# Reading a nanobody interface, variant by variant

The target is the putative Se/S carrier protein-like domain-containing protein from Tissierellia.

Target sequence, possibly one domain of the protein: MDYKHYICVFKSKNMAVYMLTILERLGHKNFQLISTPCGIKAGCSYSIKFSNMRYFTIIEREAIKIGAEIEGVYLAERRNGRRIIKKVII

Starting nanobody binder, numbered sequentially along the chain: QLQLVESGGGLVQAGGSLRLSCTASGSTAGMGWFRQGPGKEREFVAYIFFSDGAIYYADSVKGRFTISRDNAKNTLYLQMNSLKSEDTAVYYCAAKGLGLGPGLVWGKGTRVTVSS

Co-folded model of the target and the binder:
Amino acid sequence: MDYKHYICVFKSKNMAVYMLTILERLGHKNFQLISTPCGIKAGCSYSIKFSNMRYFTIIEREAIKIGAEIEGVYLAERRNGRRIIKKVII
Amino acid sequence: QLQLVESGGGLVQAGGSLRLSCTASGSTAGMGWFRQGPGKEREFVAYIFFSDGAIYYADSVKGRFTISRDNAKNTLYLQMNSLKSEDTAVYYCAAKGLGLGPGLVWGKGTRVTVSS
Repeated sequence: MDYKHYICVFKSKNMAVYMLTILERLGHKNFQLISTPCGIKAGCSYSIKFSNMRYFTIIEREAIKIGAEIEGVYLAERRNGRRIIKKVII
Repeated sequence: QLQLVESGGGLVQAGGSLRLSCTASGSTAGMGWFRQGPGKEREFVAYIFFSDGAIYYADSVKGRFTISRDNAKNTLYLQMNSLKSEDTAVYYCAAKGLGLGPGLVWGKGTRVTVSS
């Protein structure tokens, strides 16, 4: 099955959980908490999944307000049985 | 490599004013101020996004602090008025560098002490 989404990875443990709480409190509905894929970061951590890079601006602005450091944003894609995860240049 | 240099910290009486400066060594997409009080986590104070000029303040400083920018000098200012003892902190300049990566670059900080 084909899919395409983006993953925002934070430097600090538990920051994704806190960020999602803020985003939901502000009424944003386009964000989902996920386990960080092993290919990106080892260990038990969470990240925020979203469908379109236009939503990243929302995360970025809220991250600034709380001092959350973003490690990177990744594109996760499956097309014709091929899976890739690559860091997005922003 | 983007570097940020803060200045302007010091000792000031409650009710007084102080102006902080931060000069960036390179191009930035936004700049702002954070602070860390004794025994506390670092908290947001104010930030400007240069793409659209949007400015945000923490609720605790709205109406008392003003963030501004001098493009020609690549310098960010924080005018702090009506200072309170709870404003005592190390103030850090932070900036988003143009280029690869979404992270902030941080200055070394400047100490502000508000005496009653």

All structures and binding outcomes here are computed predictions, with no experimental backing.

## The binder's CDR2 and CDR3 loops

Problem: F49Y adds a hydroxyl in CDR2, and L104Y puts a ring in CDR3. The starting design has no reliable pose, so the old contacts are unknown. Is binding preserved in this variant?

Solution: No, predicted binding is reduced. The pose remains uncertain, leaving no contacts to explain why. The start remains the current lead.

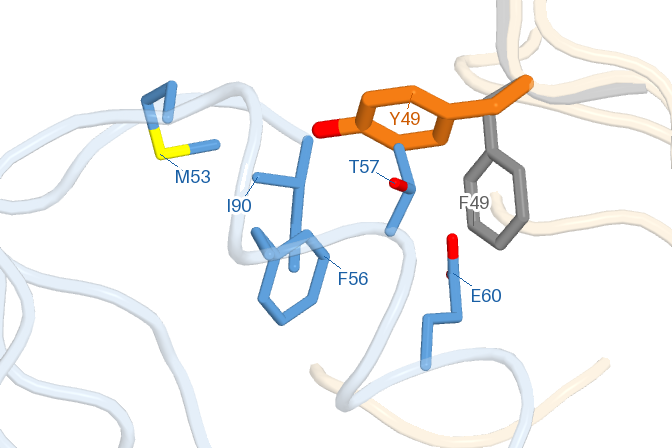
F49Y is shown with target M53, F56, T57, E60 and I90, the old side chain gray, the new one orange and target residues blue. Only one of the repeated predictions is pictured each time, with dashes for its possible hydrogen bonds; some don't hold up in repeat predictions, and the text doesn't count them.

Problem: D52R reverses a CDR2 charge, and Y56F removes a hydroxyl just past that loop. Neither old residue has known partners. Gain, loss, or wash?

Solution: A predicted loss. The binder still cannot be placed reliably, and the two effects cannot be separated.

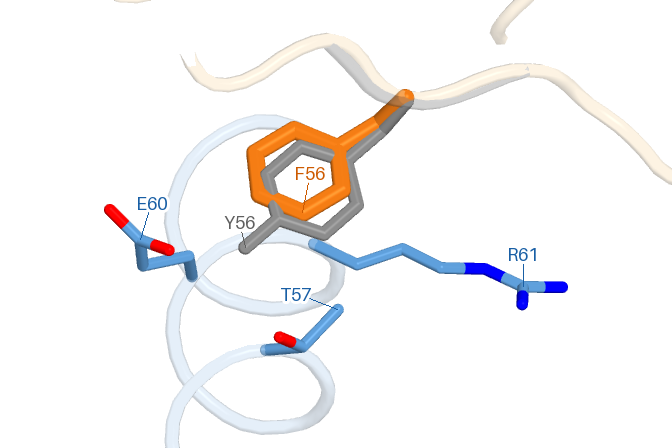
The binder's Y56F is shown with target T57, E60 and R61.

Problem: S51W replaces a small CDR2 serine, its contacts unknown, with bulky tryptophan. Would this compromise the binder's hold?

Solution: Yes, the modelled hold weakens. Without a settled pose, the cause stays open.

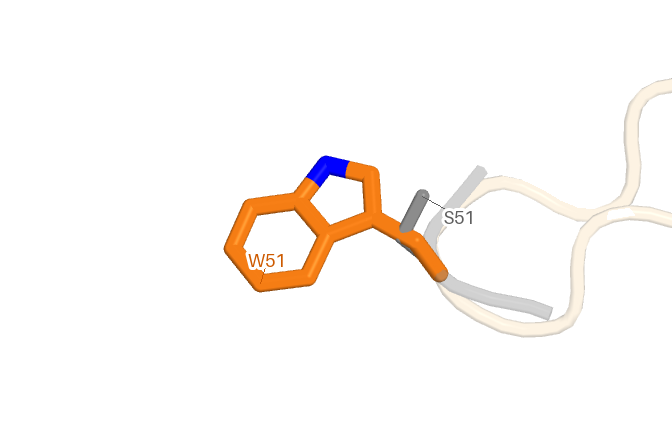
S51W is shown, with no target residue near enough to draw.

Problem: Suppose the current lead acquires L100V and P102Y, at CDR3 positions with no established contacts. Which direction would binding move?

Solution: Upward, by prediction, and this variant becomes the current lead. A defined pose emerges: binder Y102 rests against target F56, I70, G72, V73, K87, V88 and I90, and hydrogen-bonds to the backbone of V73 and V88. Binder V100 only grazes target I90. Tyrosine is a plausible anchor, though this pair cannot establish that.

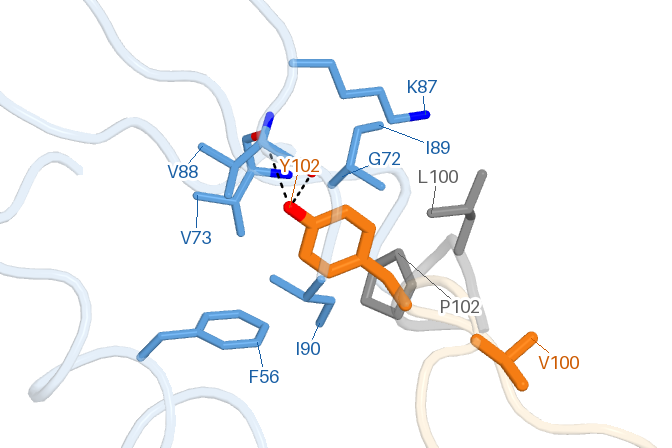
P102Y and L100V are shown with target F56, G72, V73 and K87 through I90.

Problem: Y102F removes the hydroxyl from the tyrosine that bonds to target V73 and V88. Is binding preserved?

Solution: No, computed binding falls, so tyrosine stays. Binder F102 lies against target M53, F56 and V73, without either hydrogen bond. A ring here probably needs the hydroxyl to hold it toward the target's C-terminal residues.

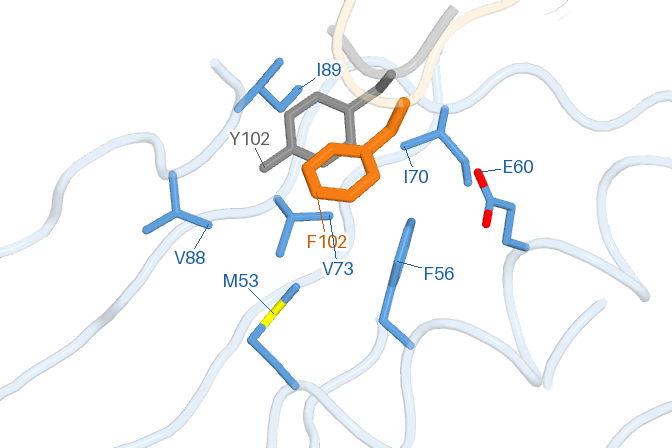
Y102F is shown with target M53, F56, E60, I70, V73, V88 and I89.

## The target's helix and C-terminus

Problem: Binder D52 forms a salt bridge with R61 on the target's helix. Quick check on D52I: gain, loss, or wash?

Solution: A large predicted loss. The binder no longer docks reliably, probably because nonpolar isoleucine cannot pair with the arginine's charge.

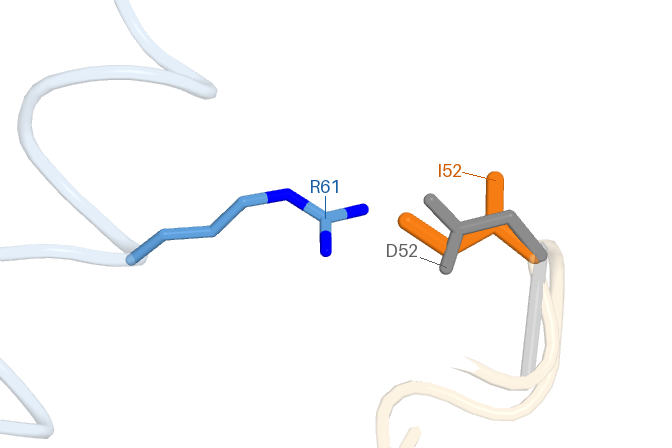
D52I is shown with target R61.

Problem: Binder K96, at the base of CDR3, forms a salt bridge with target E60. Would K96R compromise the hold?

Solution: Unlikely; the predicted hold tightens greatly, making this the current lead. R96 keeps the bridge. Elsewhere, binder R42 pairs with target E69, and binder V100 makes a backbone hydrogen bond with target I90. Binder Y102 trades target G72 and V73 for a hydrogen bond to E60. Arginine's longer reach and broader charged group may let the whole binder sit better.

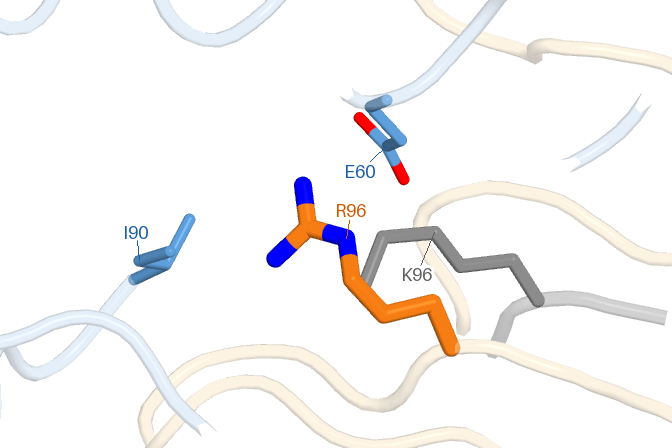
K96R is shown with target E60 and I90.

Problem: In CDR3, L98 brushes target I90, while V100 bonds to it backbone to backbone. With L98R and V100L, which way would binding move?

Solution: Probably nowhere; the prediction stays about flat, and the current lead stands. Binder R98 finds no lasting partner, and binder W106 loses a hydrogen bond to target E69. L100 keeps the backbone bond, which plausibly accommodates either side chain.

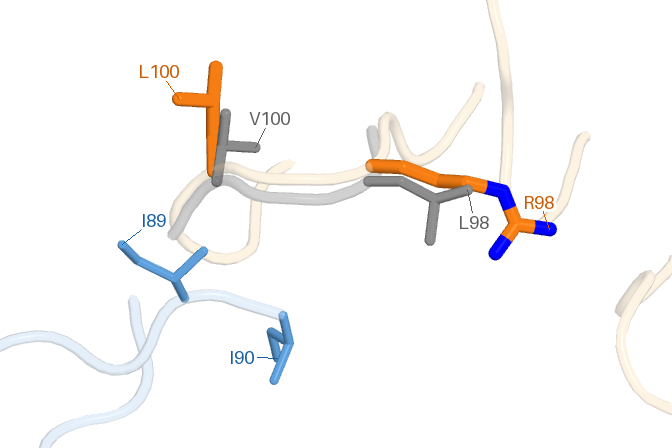
V100L and L98R are shown with target I89 and I90.

Problem: Binder R96 pairs with target E60, and binder G99 shares a backbone hydrogen bond with target I90. Is binding preserved with R96K and G99S?

Solution: No, predicted binding drops sharply. K96 retains the bridge, but binder positions 99 and 100 lose their backbone bonds to target I90. Binder R42 and F49 also release target E69 and E60, respectively, although binder Y102 gains contacts with target G72 and V88. Giving up arginine could explain much of this, so serine's share is unclear.

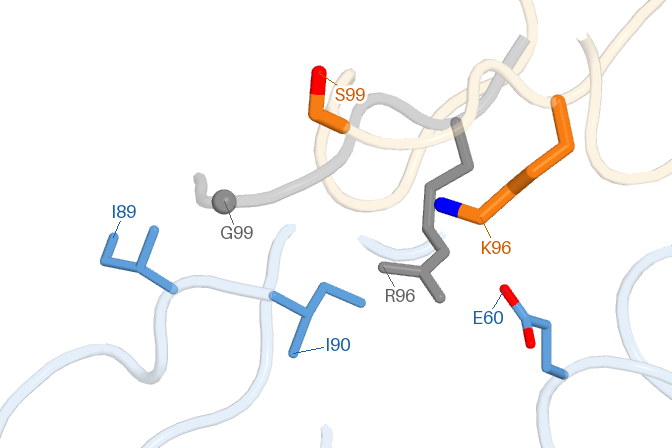
R96K and G99S are shown with target E60, I89 and I90.

## CDR2 and its flanks

Problem: On either side of CDR2, Y47 leans on target I64, and Y56 lies along target R61 and K65. Y47I with Y56R: gain, loss, or wash?

Solution: A heavy computed loss, with no dependable pose. Removing both rings may strip packing from the helix, and the new arginine may repel target R61 and K65. Either change could dominate.

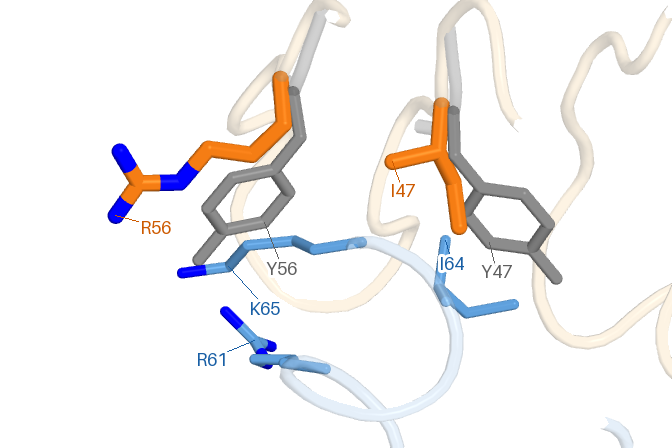
Y56R and Y47I are shown with target R61, I64 and K65.

Problem: D52Y puts an aromatic ring in place of the aspartate paired with target R61. Would it compromise the hold?

Solution: Yes, severely in the model, and the pose becomes uncertain. Arginine (in a paired change), isoleucine and tyrosine all fare worse than aspartate, suggesting that negative charge matters here.

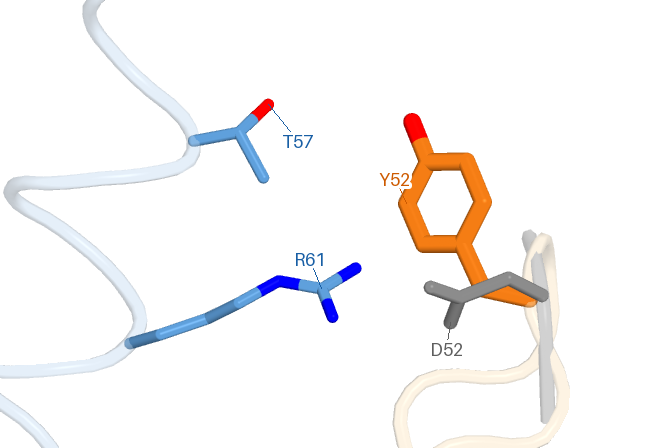
D52Y is shown with target T57 and R61.

## CDR3 and the neighboring loops

Problem: Suppose L98R alone replaces the leucine that skims target I90. Which direction would binding move?

Solution: Predicted binding stays about level, and leucine is retained. Binder R98 has no stable contact, so this side chain seems to matter little. By comparison, the earlier V100L also looks neutral, which points to P102Y as the source of the first gain.

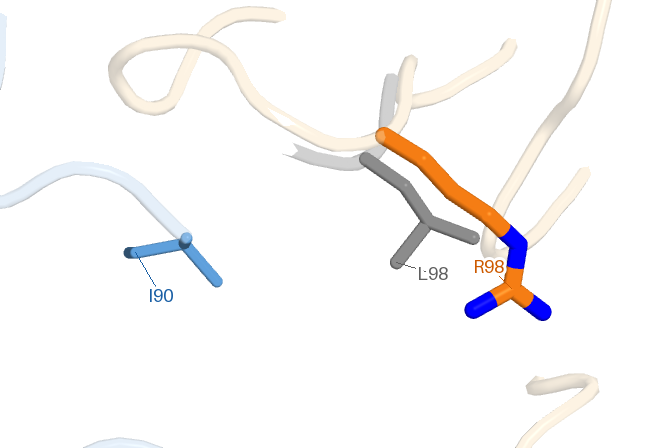
L98R is shown with target I90.

Problem: G103 in CDR3 makes only glancing contact with target I70. Is binding preserved in the G103R variant?

Solution: Preserved and improved, by prediction, and this becomes the current lead. Yet binder R103 has no consistent partner, and binder Y102 loses its hydrogen bond to target E60. The contacts do not explain the gain.

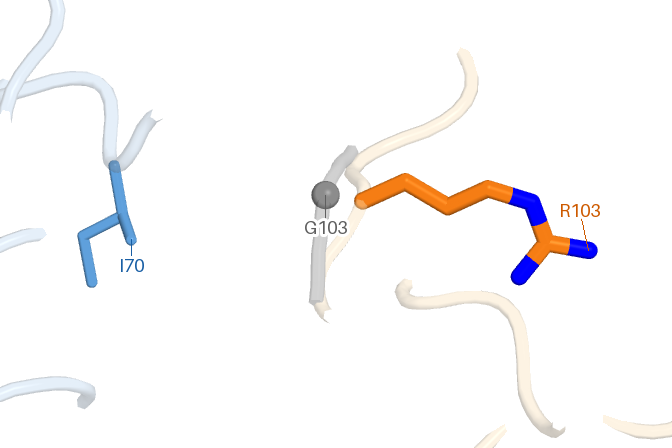
G103R is shown with target I70.

Problem: Binder Y47 rests on target I64, and binder G101 lightly meets target K87 through I90. Y47T with G101N: gain, loss, or wash?

Solution: A large predicted loss, leaving no trustworthy pose. Threonine may be too small to cover target I64, while asparagine may crowd the target's tail. Neither effect is isolated.

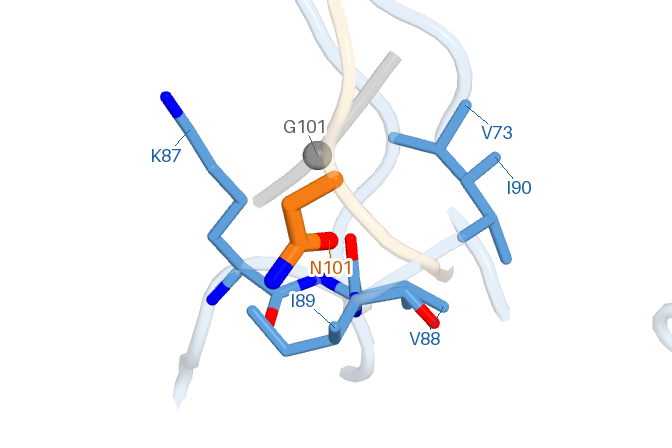
G101N is shown with target V73 and K87 through I90.

Problem: Binder R96 now engages both target E60 and the backbone of target I90, which binder G97 grazes. Would R96K with G97S compromise the hold?

Solution: Yes, the expected hold is much weaker. K96 keeps the salt bridge but loses the backbone bond, S97 has no lasting contact, and binder F34 leaves target I64. Charge alone seems insufficient at position 96, although serine may contribute to the loss.

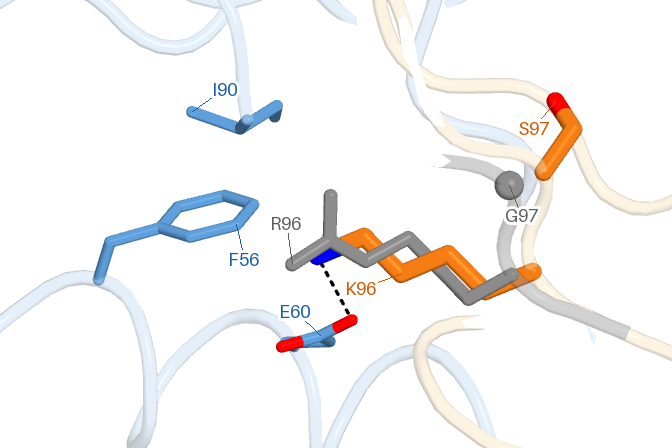
R96K and G97S are shown with target F56, E60 and I90.

Problem: G30 in CDR1 has no regular partner, while binder Y102 sits against target F56, E60, I70 and I90. If the current lead acquires G30N and Y102P, which way would binding move?

Solution: Upward in the model, and both changes join the current lead. N30 hydrogen-bonds to target E60, and P102 nestles against target F56, I70, G72 and V73. Binder R96 adds packing against target E60, and binder R103 gains packing and a salt bridge with target E71. Proline may suit the loop now that both arginines are present, or asparagine may carry the gain.

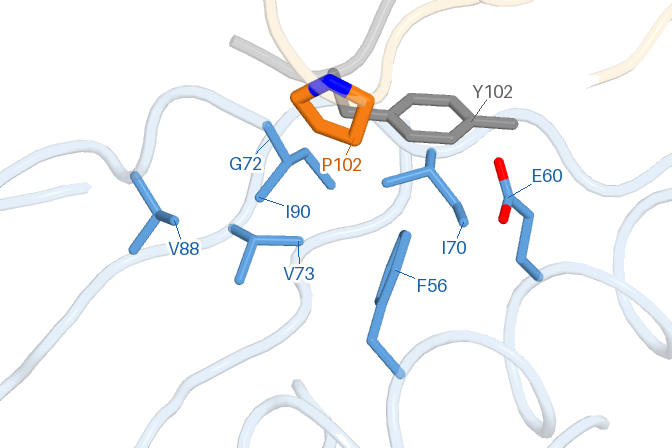
Y102P is shown with target F56, E60, I70, G72, V73, V88 and I90.

Problem: Binder F49 covers target E60 and R61, while binder R96 links target E60 and I90. Is binding preserved with F49M and R96D?

Solution: No, predicted binding is greatly reduced, and the pose is unresolved. Aspartate probably repels target E60, and methionine lacks the flat packing face of phenylalanine. Their shares are unknown.

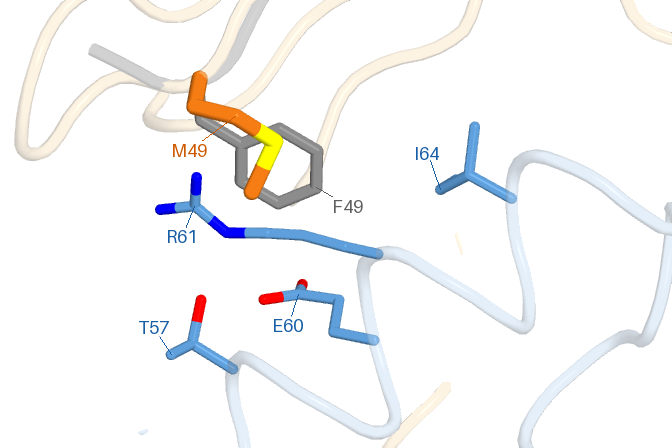
F49M is shown with target T57, E60, R61 and I64.

Problem: Binder V100 brushes target I89 and I90, and binder G101 brushes target V88 and I90. V100T and G101N introduce polar side chains. Gain, loss, or wash?

Solution: A steep modelled loss. T100 packs against target K87, V88 and I89, while N101 just reaches I90. Binder F49 and P102 gain packing on target I64 and E71, respectively. However, binder R42 loses its bridge to target E69, and binder P102 and R103 lose packing on target V73 and E71. Replacing glycine may distort the loop, consistent with the other G101N variant, but that change never appears alone.

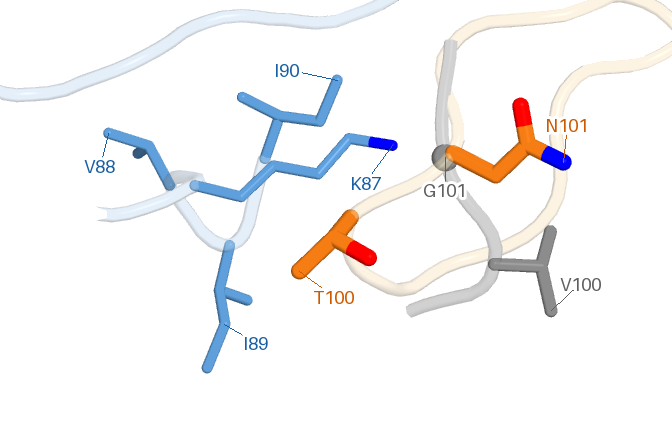
V100T and G101N are shown with target K87 through I90.

Problem: F49W enlarges the ring lying on target E60 and R61, and R96V puts a short nonpolar residue where arginine meets target E60 and I90. Would they compromise the hold?

Solution: Yes, the predicted hold weakens drastically, with no clear docking arrangement. Valine cannot supply arginine's salt bridge, a likely cause, and tryptophan may also crowd the helix.

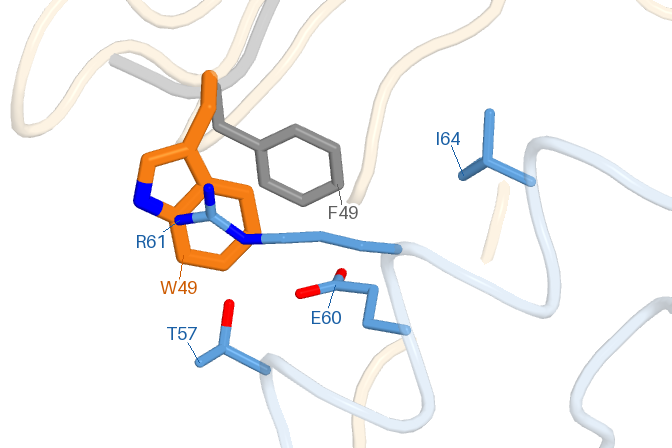
F49W is shown with target T57, E60, R61 and I64.

## The whole interface

The best design overall carries G30N, K96R, L100V and G103R, with position 102 back at proline. Its predicted binding is far better than the start's, and its interface is confidently modelled.

Final sequence: QLQLVESGGGLVQAGGSLRLSCTASGSTANMGWFRQGPGKEREFVAYIFFSDGAIYYADSVKGRFTISRDNAKNTLYLQMNSLKSEDTAVYYCAARGLGVGPRLVWGKGTRVTVSS

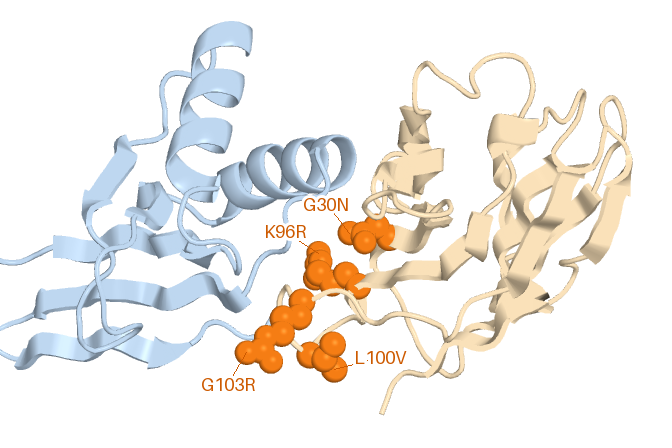
The final complex shows the target in pale blue and the binder in pale orange, with side chains that differ from the start as orange spheres.

Along the target's helix, the predictions favor complementary charges: arginine at binder position 96 for target E60, supported by a hydrogen bond from binder N30, and aspartate at 52 for target R61. Around these, they favor aromatic and nonpolar packing. Binder F34, F44, Y47 and L104 surround target I64, binder F49 covers target E60 and R61, and binder Y56 lies along target R61 and K65.

Beyond the helix, the favored design meets target E69 with binder R42 and W106, and target E71 with binder R103. Binder P102 fits the patch around target F56, I70 and V73, where tyrosine also serves in earlier leads. Binder G99 bonds to the backbone of target I90, while positions 98 and 100 tolerate some variation.

The predictions argue most directly against replacing binder D52 or R96, even with lysine at 96, and against phenylalanine in place of tyrosine at 102. On the weaker evidence of paired changes, they also favor keeping binder Y47, F49 and Y56, and leaving the CDR3 glycines at 97, 99 and 101 without side chains.